The target is a DNA-binding helix-turn-helix protein from Bacillota, possibly just one domain of it. The site was a mostly helical surface interrupted by short loops, and the binder was an antibody Fv. Every structure and every effect on binding described here was predicted by computer, not measured.

Target sequence: MTISQAIGERILSLCKTRNITVNHLADMSGVWQSTLSEIVRGVSRNPRIKTLYQIATGFGMTLSEFLDFPEMNEVEFDDFN

Starting Fv: VH: EVQLVQSGAEVKKPGESLKISCKGSGYTSLLYWIGWVRQMPGKGLEWMGIIHLQFGYLRYSPSFQGQVTISADKSITTAYLQWSSLKASDTAMYYCARVAIENGEFQLHWGQGTLVTVSS VL: DIVMTQTPLSSPVTLGQPASISCRSSQSLVDFYGVQLLYWLQQRPGQPPRLLIYEGSNRFSGVPDRFSGSGAGTDFTLKISRVEAEDVGVYYCMQSVDGKWTFGGGTKVEIK

Folding the sequences together gives this model.
């Protein structure tokens, strides 16, 4: 699982528990719908830290709370050569 | 109750500046957008631009880019629309509208409008 | 740029009869998750717009059940099952993809 995939799954999990859509999160976080979709789908390989802060704020969380999930500690990167 | 209260009607001359306001109340979160919409006399609705109250992200309609300035002061939950030099063709009704999610549900609420009349 | 085409321009109706308003977009308004980013607004004479239908078919709070929205993708319809005198006004469709709002040209509903 890549870092982008782990972040996307975190976002979908939180949307599900809060009973909101990804579009609703875009409206709450000030992140454009197209940008958020790319992050959630794992297409955005390196989401900006500022964007993750906005997403966390949309959930009512600090950035550190948003990133505090087990899968984040086991992510694989595409290339360290 | 969510309310958007716009500043009062304005009568101006060409070349004058103007800043009109849209003050929100009845909610506790700044996680929402304010859009500005023009309606010329007898015409339809035209989107001018949108601003996020919490983060200040802006997008202008191409037709209004460079013609107006949209801004916000989140400390008083107020959005602004301003012209540096008004033209007679700016005579119109101007609405603000709030897009938000409250209790998991979509919300869209409109201000009462600000009539701007520009004539010599 | 998304273009919204609204028909008819004018819809004179007899009290108690149905009205139907069409909105067509130049691009699909469905997002990745199946949500239709299409909204219907009503503007009564001398009043600001108000929301009737959000996300294609959801009736906003306080809107009478004689109003309904349907459609998907590029084709959307607002129906008024039985037009009442208070329904006189101009109706607009609106899309909101990526914070860019586009309105249809409007449909005037009036009693004949």
């Amino acid at each position: 699982m890549t870092i982008s995939q782990a972040i996307g799954e975190r976002i979908l999990s939180l949307c599900k528990t809060r009973n909101i859509t990804v579009n609703h999160l875009a409206d709450m976080s000030g992140v454009w719908q197209s940008t958020l979709s790319e992050i959630v789908r794992g297409v955005s390989r390196n989401p900006r830290i500022k964007t993750l802060y906005q997403i966390a704020t949309g959930f009512g969380m600090t950035l550190s709370e948003f990133l505090d999930f087990p899968e984040m500690n086991e992510v694989e990167f595409d290339d360290f050569n | 109750e969510v309310q958007l209260v716009q500043s009062g009607a304005e009568v101006k001359k060409p070349g004058e500046s103007l800043k009109i306001s849209c003050k929100g109340s009845g909610y506790t979160s700044l996680l929402y957008w304010i859009g500005w919409v023009r309606q010329m006399p007898g015409k339809g609705l035209e989107w001018m631009g949108i601003i996020h109250l919490q983060f200040g992200y802006l997008r202008y309609s191409p037709s209004f880019q460079g013609q107006v300035t949209i801004s916000a002061d989140k400390s008083i939950t107020t959005a602004y629309l301003q012209w540096s030099s008004l033209k007679a063709s700016d005579t119109a009704m101007y609405y603000c509208a709030r897009v938000a999610i409250e209790n998991g549900e979509f919300q869209l609420h409109w201000g009462q409008g600000t009539l701007v009349t520009v004539s010599s | 740029d998304i273009v919204m085409t609204q028909t008819p321009l004018s819809s004179p109706v007899t009290l108690g009869q149905p009205a139907s308003i069409s909105c067509r977009s130049s691009q699909s308004l469905v997002d990745f998750y199946g949500v239709q980013l299409l909204y219907w607004l009503q503007q009564r004479p001398g009043q600001p717009p108000r929301l009737l239908i959000y996300e294609g078919s959801n009736r906003f709070s306080g809107v009478p059940d004689r109003f309904s929205g349907s459609g998907a993708g590029t084709d959307f319809t607002l129906k008024i099952s039985r037009v009442e005198a208070e329904d006189v006004g101009v109706y607009y469709c609106m899309q909101s993809v990526d914070g860019k709002w586009t309105f249809g040209g409007g449909t005037k509903v009036e009693i004949k």

Numbering is sequential along each chain rather than by an antibody scheme. Binder residues are marked heavy or light. Each round edited the incumbent, meaning the best design up to that point.

Round 1 was light Leu37→Glu, and according to the prediction it bound worse than the starting design. This CDR-L1 leucine had only grazed target Asn23 and Gln33. The variant could not be placed reliably on the target, so a penalty for putting charge at the edge of the interface is only a guess.

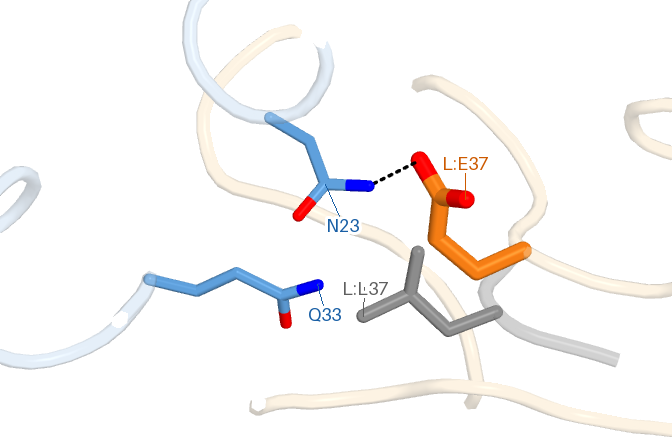
Light Leu37→Glu, with the old side chain in gray, the new one in orange, and target Asn23 and Gln33 in blue. Throughout, dashed lines are the polar contacts of just the one model drawn; the discussion ignores those that don't recur across predictions.

Following heavy Arg59→Lys in round 2, the modelled complex showed impaired binding. The CDR-H2 arginine had rested against target Trp32, and the lysine variant gave no trustworthy structure. Both are positively charged, which suggests that the flat guanidinium group, a good stacking partner for an indole, was what mattered.

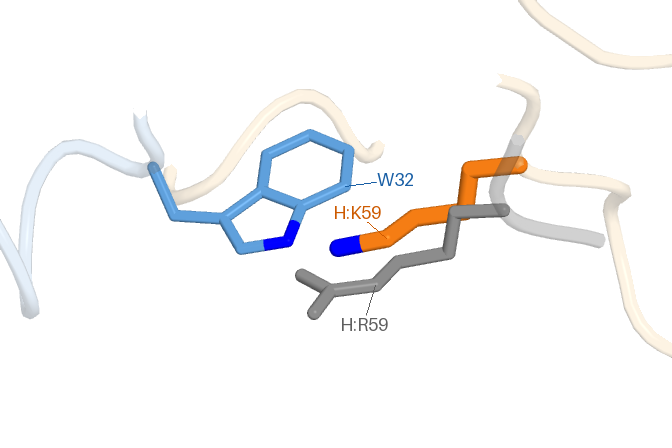
Heavy Arg59→Lys beside target Trp32.

Round 3, light Tyr33→Ser, seemed binding-neutral in the model and was not kept. The CDR-L1 tyrosine had covered target Leu12, Val22 and Val40, whereas serine held no steady contact. Neighbouring light Phe32 picked up target Val22, Ser37 and Val40, which may have offset the loss.

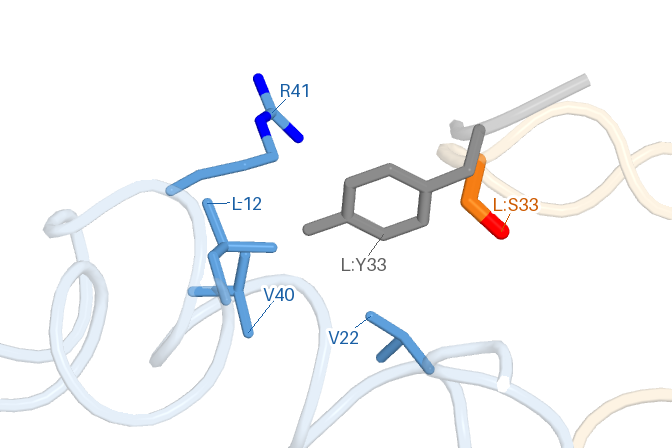
Light Tyr33→Ser with target Leu12, Val22, Val40 and Arg41.

In round 4, heavy His52→Phe was predicted to bind better and became the incumbent. Histidine at this CDR-H2 position had met only target Gly30, while phenylalanine spanned Met28, Ser29 and Gly30. A larger, nonpolar ring probably lay better across this turn at the end of a helix. Elsewhere, heavy Ile101 gained target Asp27 and light Val35 gained target Thr21, while heavy Leu31 and Phe55 gave up target Met28 and Ser29, respectively.

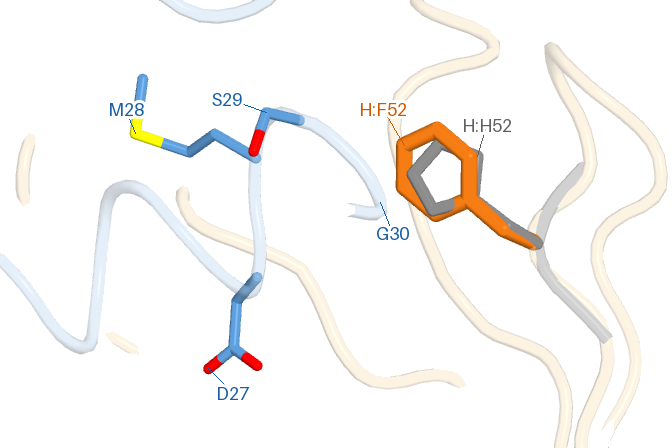
Heavy His52→Phe against target Asp27, Met28, Ser29 and Gly30.

After heavy Phe52→Gln in round 5, computed binding was severely impaired, so phenylalanine stayed. No dependable arrangement of the complex emerged. Presumably a flexible, polar amide could not replace the ring over target Met28, Ser29 and Gly30.

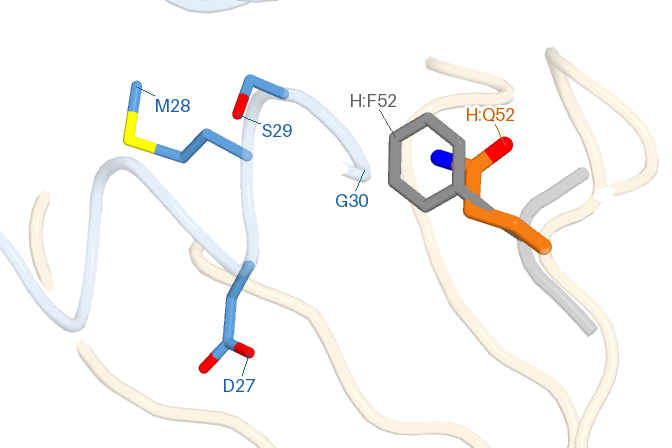
Heavy Phe52→Gln with target Asp27 through Gly30.

Light Tyr33→Leu, in round 6, appeared to leave predicted binding where it was, and the incumbent stood. Tyrosine had touched target Val22 and Val40 in this background, and leucine reached only Val22. Light Phe32 again seemed to compensate, adding target Ser37 and Val40, and heavy Val99 gained target Asp27.

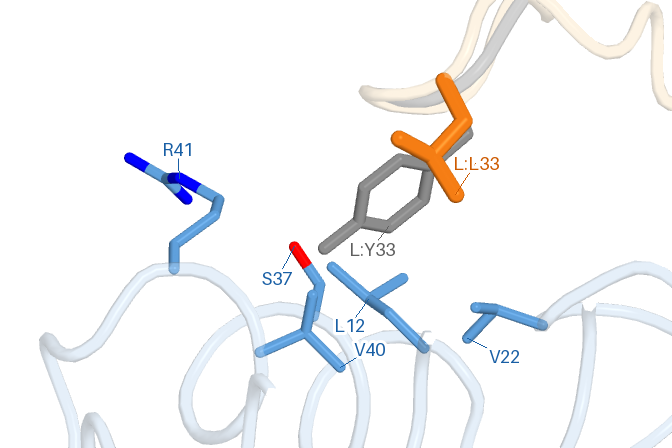
Light Tyr33→Leu among target Leu12, Val22, Ser37, Val40 and Arg41.

Round 7 tried light Gly99→Gln, which by the prediction bound better and was carried forward. The CDR-L3 glycine had scarcely reached target Trp32 and Gln33. Glutamine packed against both and hydrogen-bonded to the backbone of target Gln33. Filling that space with a side chain able to pair with the backbone probably outweighed the packing lost between light Asp98 and target Ser34.

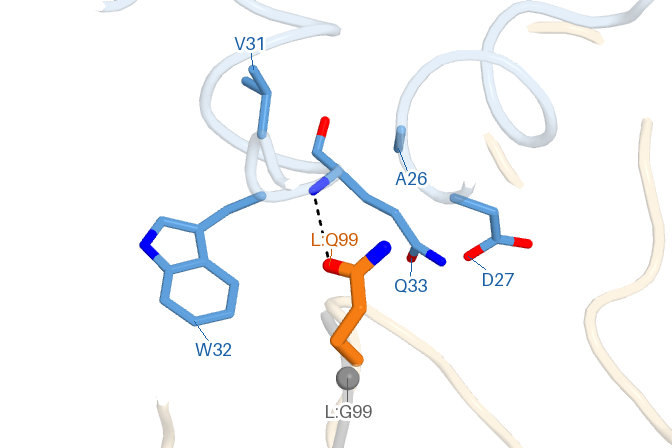
Light Gly99→Gln near target Ala26, Asp27, Val31, Trp32 and Gln33.

With light Val97→Leu in round 8, modelled binding was essentially unchanged, and valine was retained. Either residue at this CDR-L3 position merely brushed target Gln33, so the extra carbon apparently found nothing to bury.

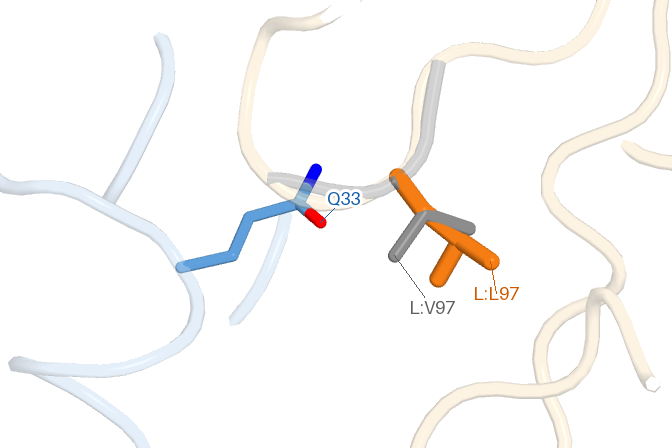
Light Val97→Leu next to target Gln33.

Round 9 repeated light Tyr33→Leu on the newer incumbent, where it looked neutral for predicted binding and was not adopted. Contact with target Leu12, Val22 and Val40 shrank to Val22 alone. Possibly in compensation, light Phe32 gained target Val22 and Ser37, and heavy Trp33 hydrogen-bonded to the backbone of target Ala26.

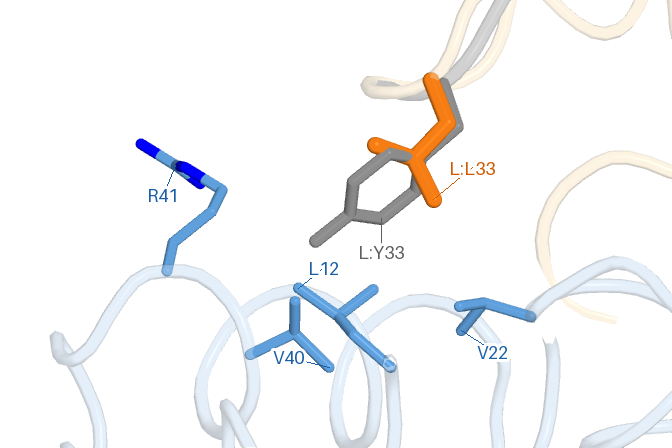
Light Tyr33→Leu with target Leu12, Val22, Val40 and Arg41.

The round 10 variant, heavy Phe55→Leu, was predicted to bind far worse than the incumbent. The CDR-H2 phenylalanine had lain along a target helix, touching Tyr53, Gln54 and Thr57, and leucine kept only Gln54. Being hydrophobic was apparently not enough without the ring's breadth and reach.

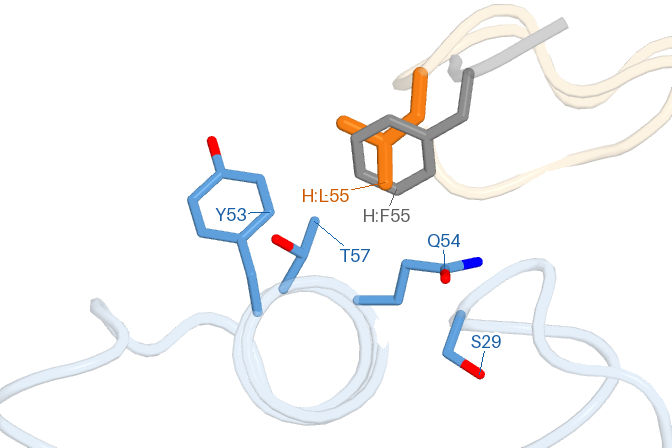
Heavy Phe55→Leu facing target Ser29, Tyr53, Gln54 and Thr57.

Following light Tyr33→Gln in round 11, the complex showed improved computed binding, and the edit joined the incumbent. Glutamine gave up target Leu12 and Val40 but stayed against Val22 and hydrogen-bonded to its backbone. Light Phe32 spread over target Val22, Ser37 and Val40. Similar spreading had accompanied serine and leucine without a net gain, so the backbone hydrogen bond is the likelier explanation.

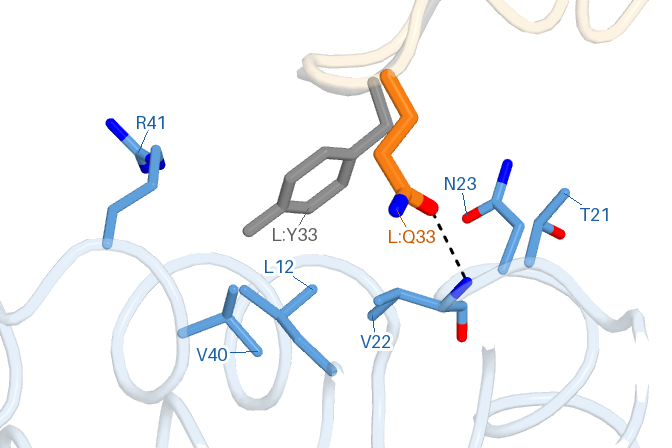
Light Tyr33→Gln with target Leu12, Thr21, Val22, Asn23, Val40 and Arg41.

Round 12, heavy Tyr57→Trp, seemed to hurt binding in the model and was dropped. The CDR-H2 tyrosine had packed against target Lys50 and Gln54 and hydrogen-bonded to both. Tryptophan kept all of this except the bond to Lys50. The bulkier indole may have fitted less comfortably, though the contacts do not settle the cause.

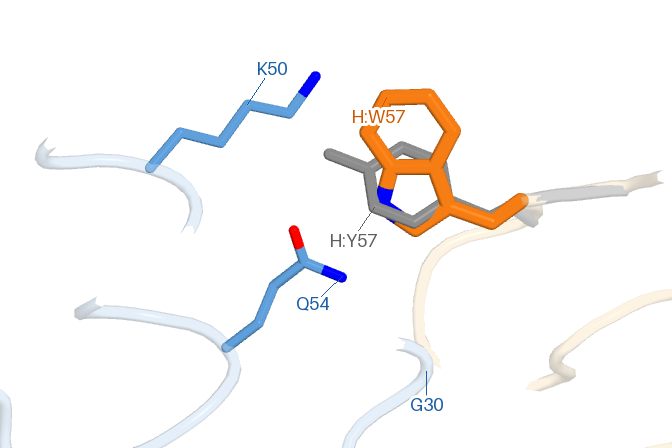
Heavy Tyr57→Trp beside target Gly30, Lys50 and Gln54.

Round 13 combined heavy Tyr57→Trp/light Asp98→Lys, and the prediction put its binding far below the incumbent's. The variant had no credible placement, leaving no new contacts to inspect. Besides replacing the tyrosine at target Lys50 and Gln54, it reversed the charge of a CDR-L3 residue that had hydrogen-bonded to target Gln33 and Ser34. Aspartate suits the exposed backbone NH groups at the start of a helix, and lysine does not. That plausibly explains the deeper fall than with tryptophan alone, although the lysine was never tested by itself.

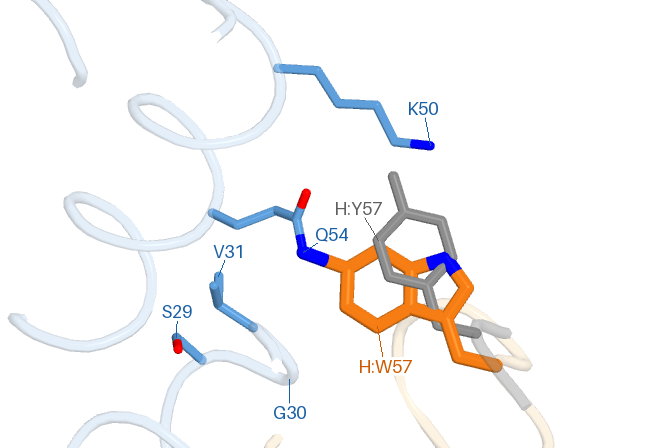
Heavy Tyr57→Trp with target Ser29, Gly30, Val31, Lys50 and Gln54.

After heavy Phe55→Leu/heavy Gly104→Ala in round 14, predicted binding was impaired, and neither edit was kept. Leucine again held target Gln54 and lost Tyr53 and Thr57. In CDR-H3, glycine had skimmed target Asn19, Ile20 and His24, and alanine settled against Asn19. The drop was milder than in round 10, but the incumbent had changed too, so alanine cannot safely be credited.

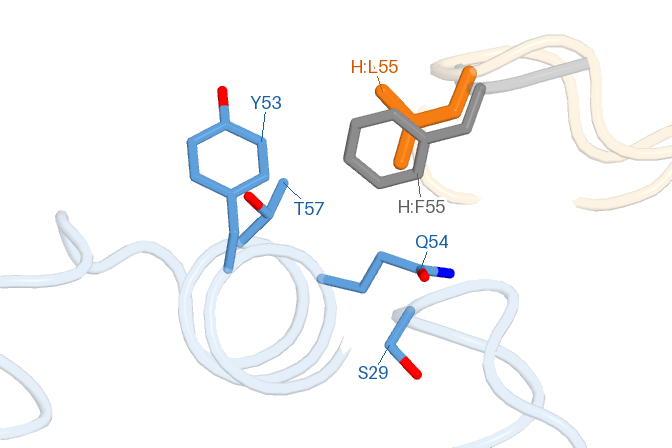
Heavy Phe55→Leu alongside target Ser29, Tyr53, Gln54 and Thr57.

Heavy Ile101→Phe, in round 15, came out about neutral for modelled binding, so isoleucine remained. Both side chains touched target His24 and Met28 from CDR-H3, but the ring traded target Asp27 for Ile20. Heavy Val99 also lost target Asp27, and heavy Tyr57 lost its hydrogen bond to target Lys50. The gains and losses apparently cancelled.

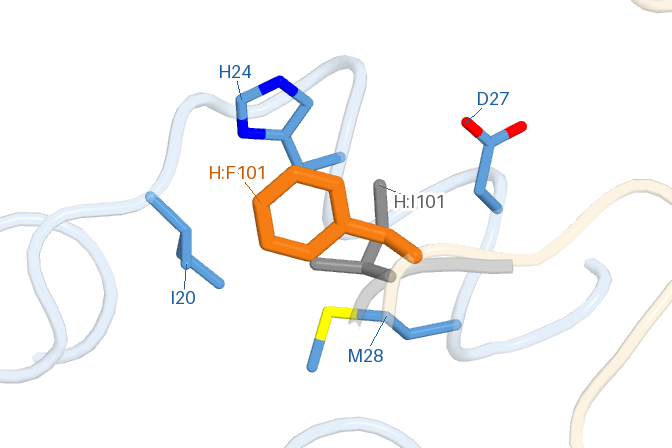
Heavy Ile101→Phe among target Ile20, His24, Asp27 and Met28.

In round 16, heavy Phe52→Met was computed to bind far worse than the incumbent. Methionine kept target Ser29 and Gly30 but lost Met28. Heavy Trp33 in CDR-H1 also stopped packing against target Asp27, Gly30 and Trp32, though it gained a hydrogen bond to the Asp27 backbone. New contacts from heavy Leu31 to target Gly58 and heavy Tyr57 to target Gly30 did not make up the difference. The phenylalanine ring may therefore have both covered the target and braced the nearby tryptophan.

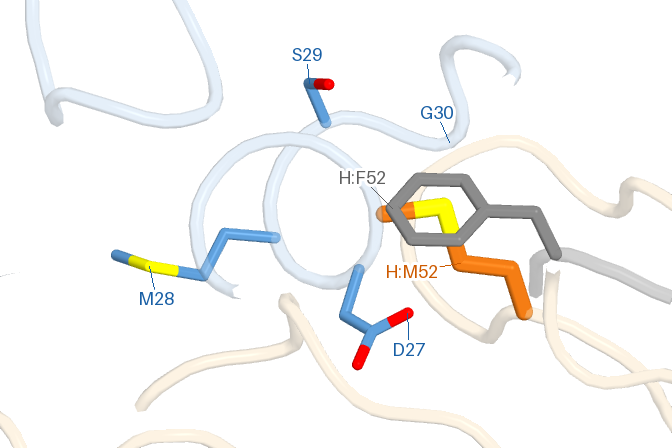
Heavy Phe52→Met against target Asp27, Met28, Ser29 and Gly30.

Following heavy Tyr57→Asn/light Ser96→Gly in round 17, the modelled complex showed improved binding, and both edits were kept. Asparagine left target Lys50, retained a hydrogen bond to Gln54, packed against Gly30 and Trp32, and bonded to the Gly30 backbone. In CDR-L3, glycine made the same backbone hydrogen bond to target Gln33 as serine had. The visible change lay with asparagine, whose short amide may suit the target loop, but neither edit was tried alone, so the gain belongs to the pair.

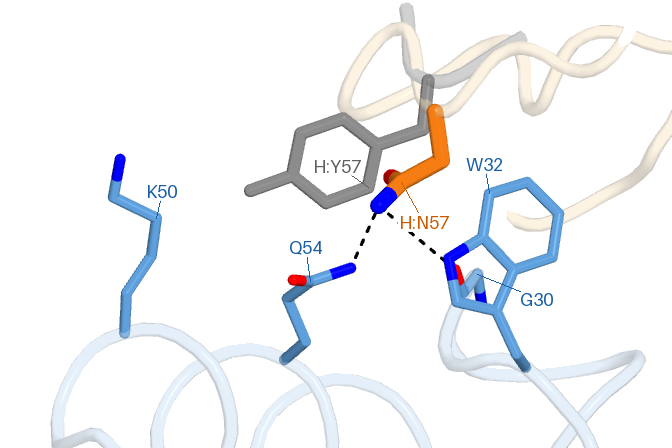
Heavy Tyr57→Asn with target Gly30, Trp32, Lys50 and Gln54.

The best design overall carried heavy His52→Phe/Tyr57→Asn and light Tyr33→Gln/Ser96→Gly/Gly99→Gln, and it was predicted to bind far better than the start.

Final Fv: VH: EVQLVQSGAEVKKPGESLKISCKGSGYTSLLYWIGWVRQMPGKGLEWMGIIFLQFGNLRYSPSFQGQVTISADKSITTAYLQWSSLKASDTAMYYCARVAIENGEFQLHWGQGTLVTVSS VL: DIVMTQTPLSSPVTLGQPASISCRSSQSLVDFQGVQLLYWLQQRPGQPPRLLIYEGSNRFSGVPDRFSGSGAGTDFTLKISRVEAEDVGVYYCMQGVDQKWTFGGGTKVEIK

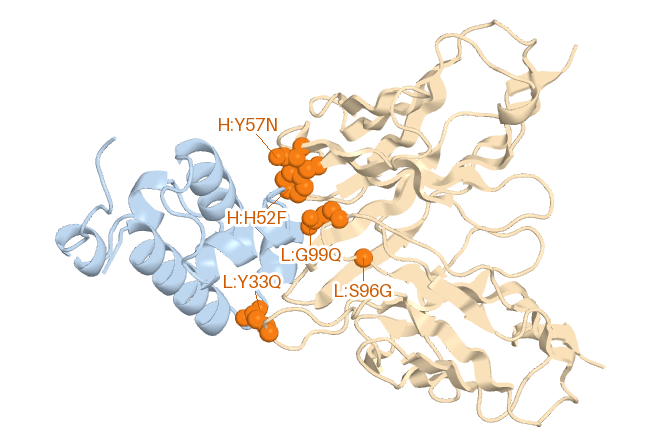
The whole final complex, with the target in pale blue, the binder in pale orange and the side chains that differ from the start as orange spheres.

For this target, the predictions favored aromatic rings at two CDR-H2 positions: heavy Phe52 over target Met28 to Gly30, and heavy Phe55 along target Tyr53, Gln54 and Thr57. Heavy Trp33 and Arg59 both lay against target Trp32, with arginine preferred to lysine. Around that core, the favored designs used side-chain amides to reach the target's backbone: light Gln33 to target Val22, light Gln99 to target Gln33, and heavy Asn57, tested only together with light Gly96, to target Gly30. Light Asp98 held target Gln33 and Ser34, and light Phe32 covered the patch around target Val22 and Val40.

Leucine at light 97 and phenylalanine at heavy 101 were tolerated without benefit. The predictions argued against giving up the ring at heavy 52 or 55, enlarging heavy 57 to tryptophan, putting glutamate at light 37 and, less certainly, reversing the charge at light 98.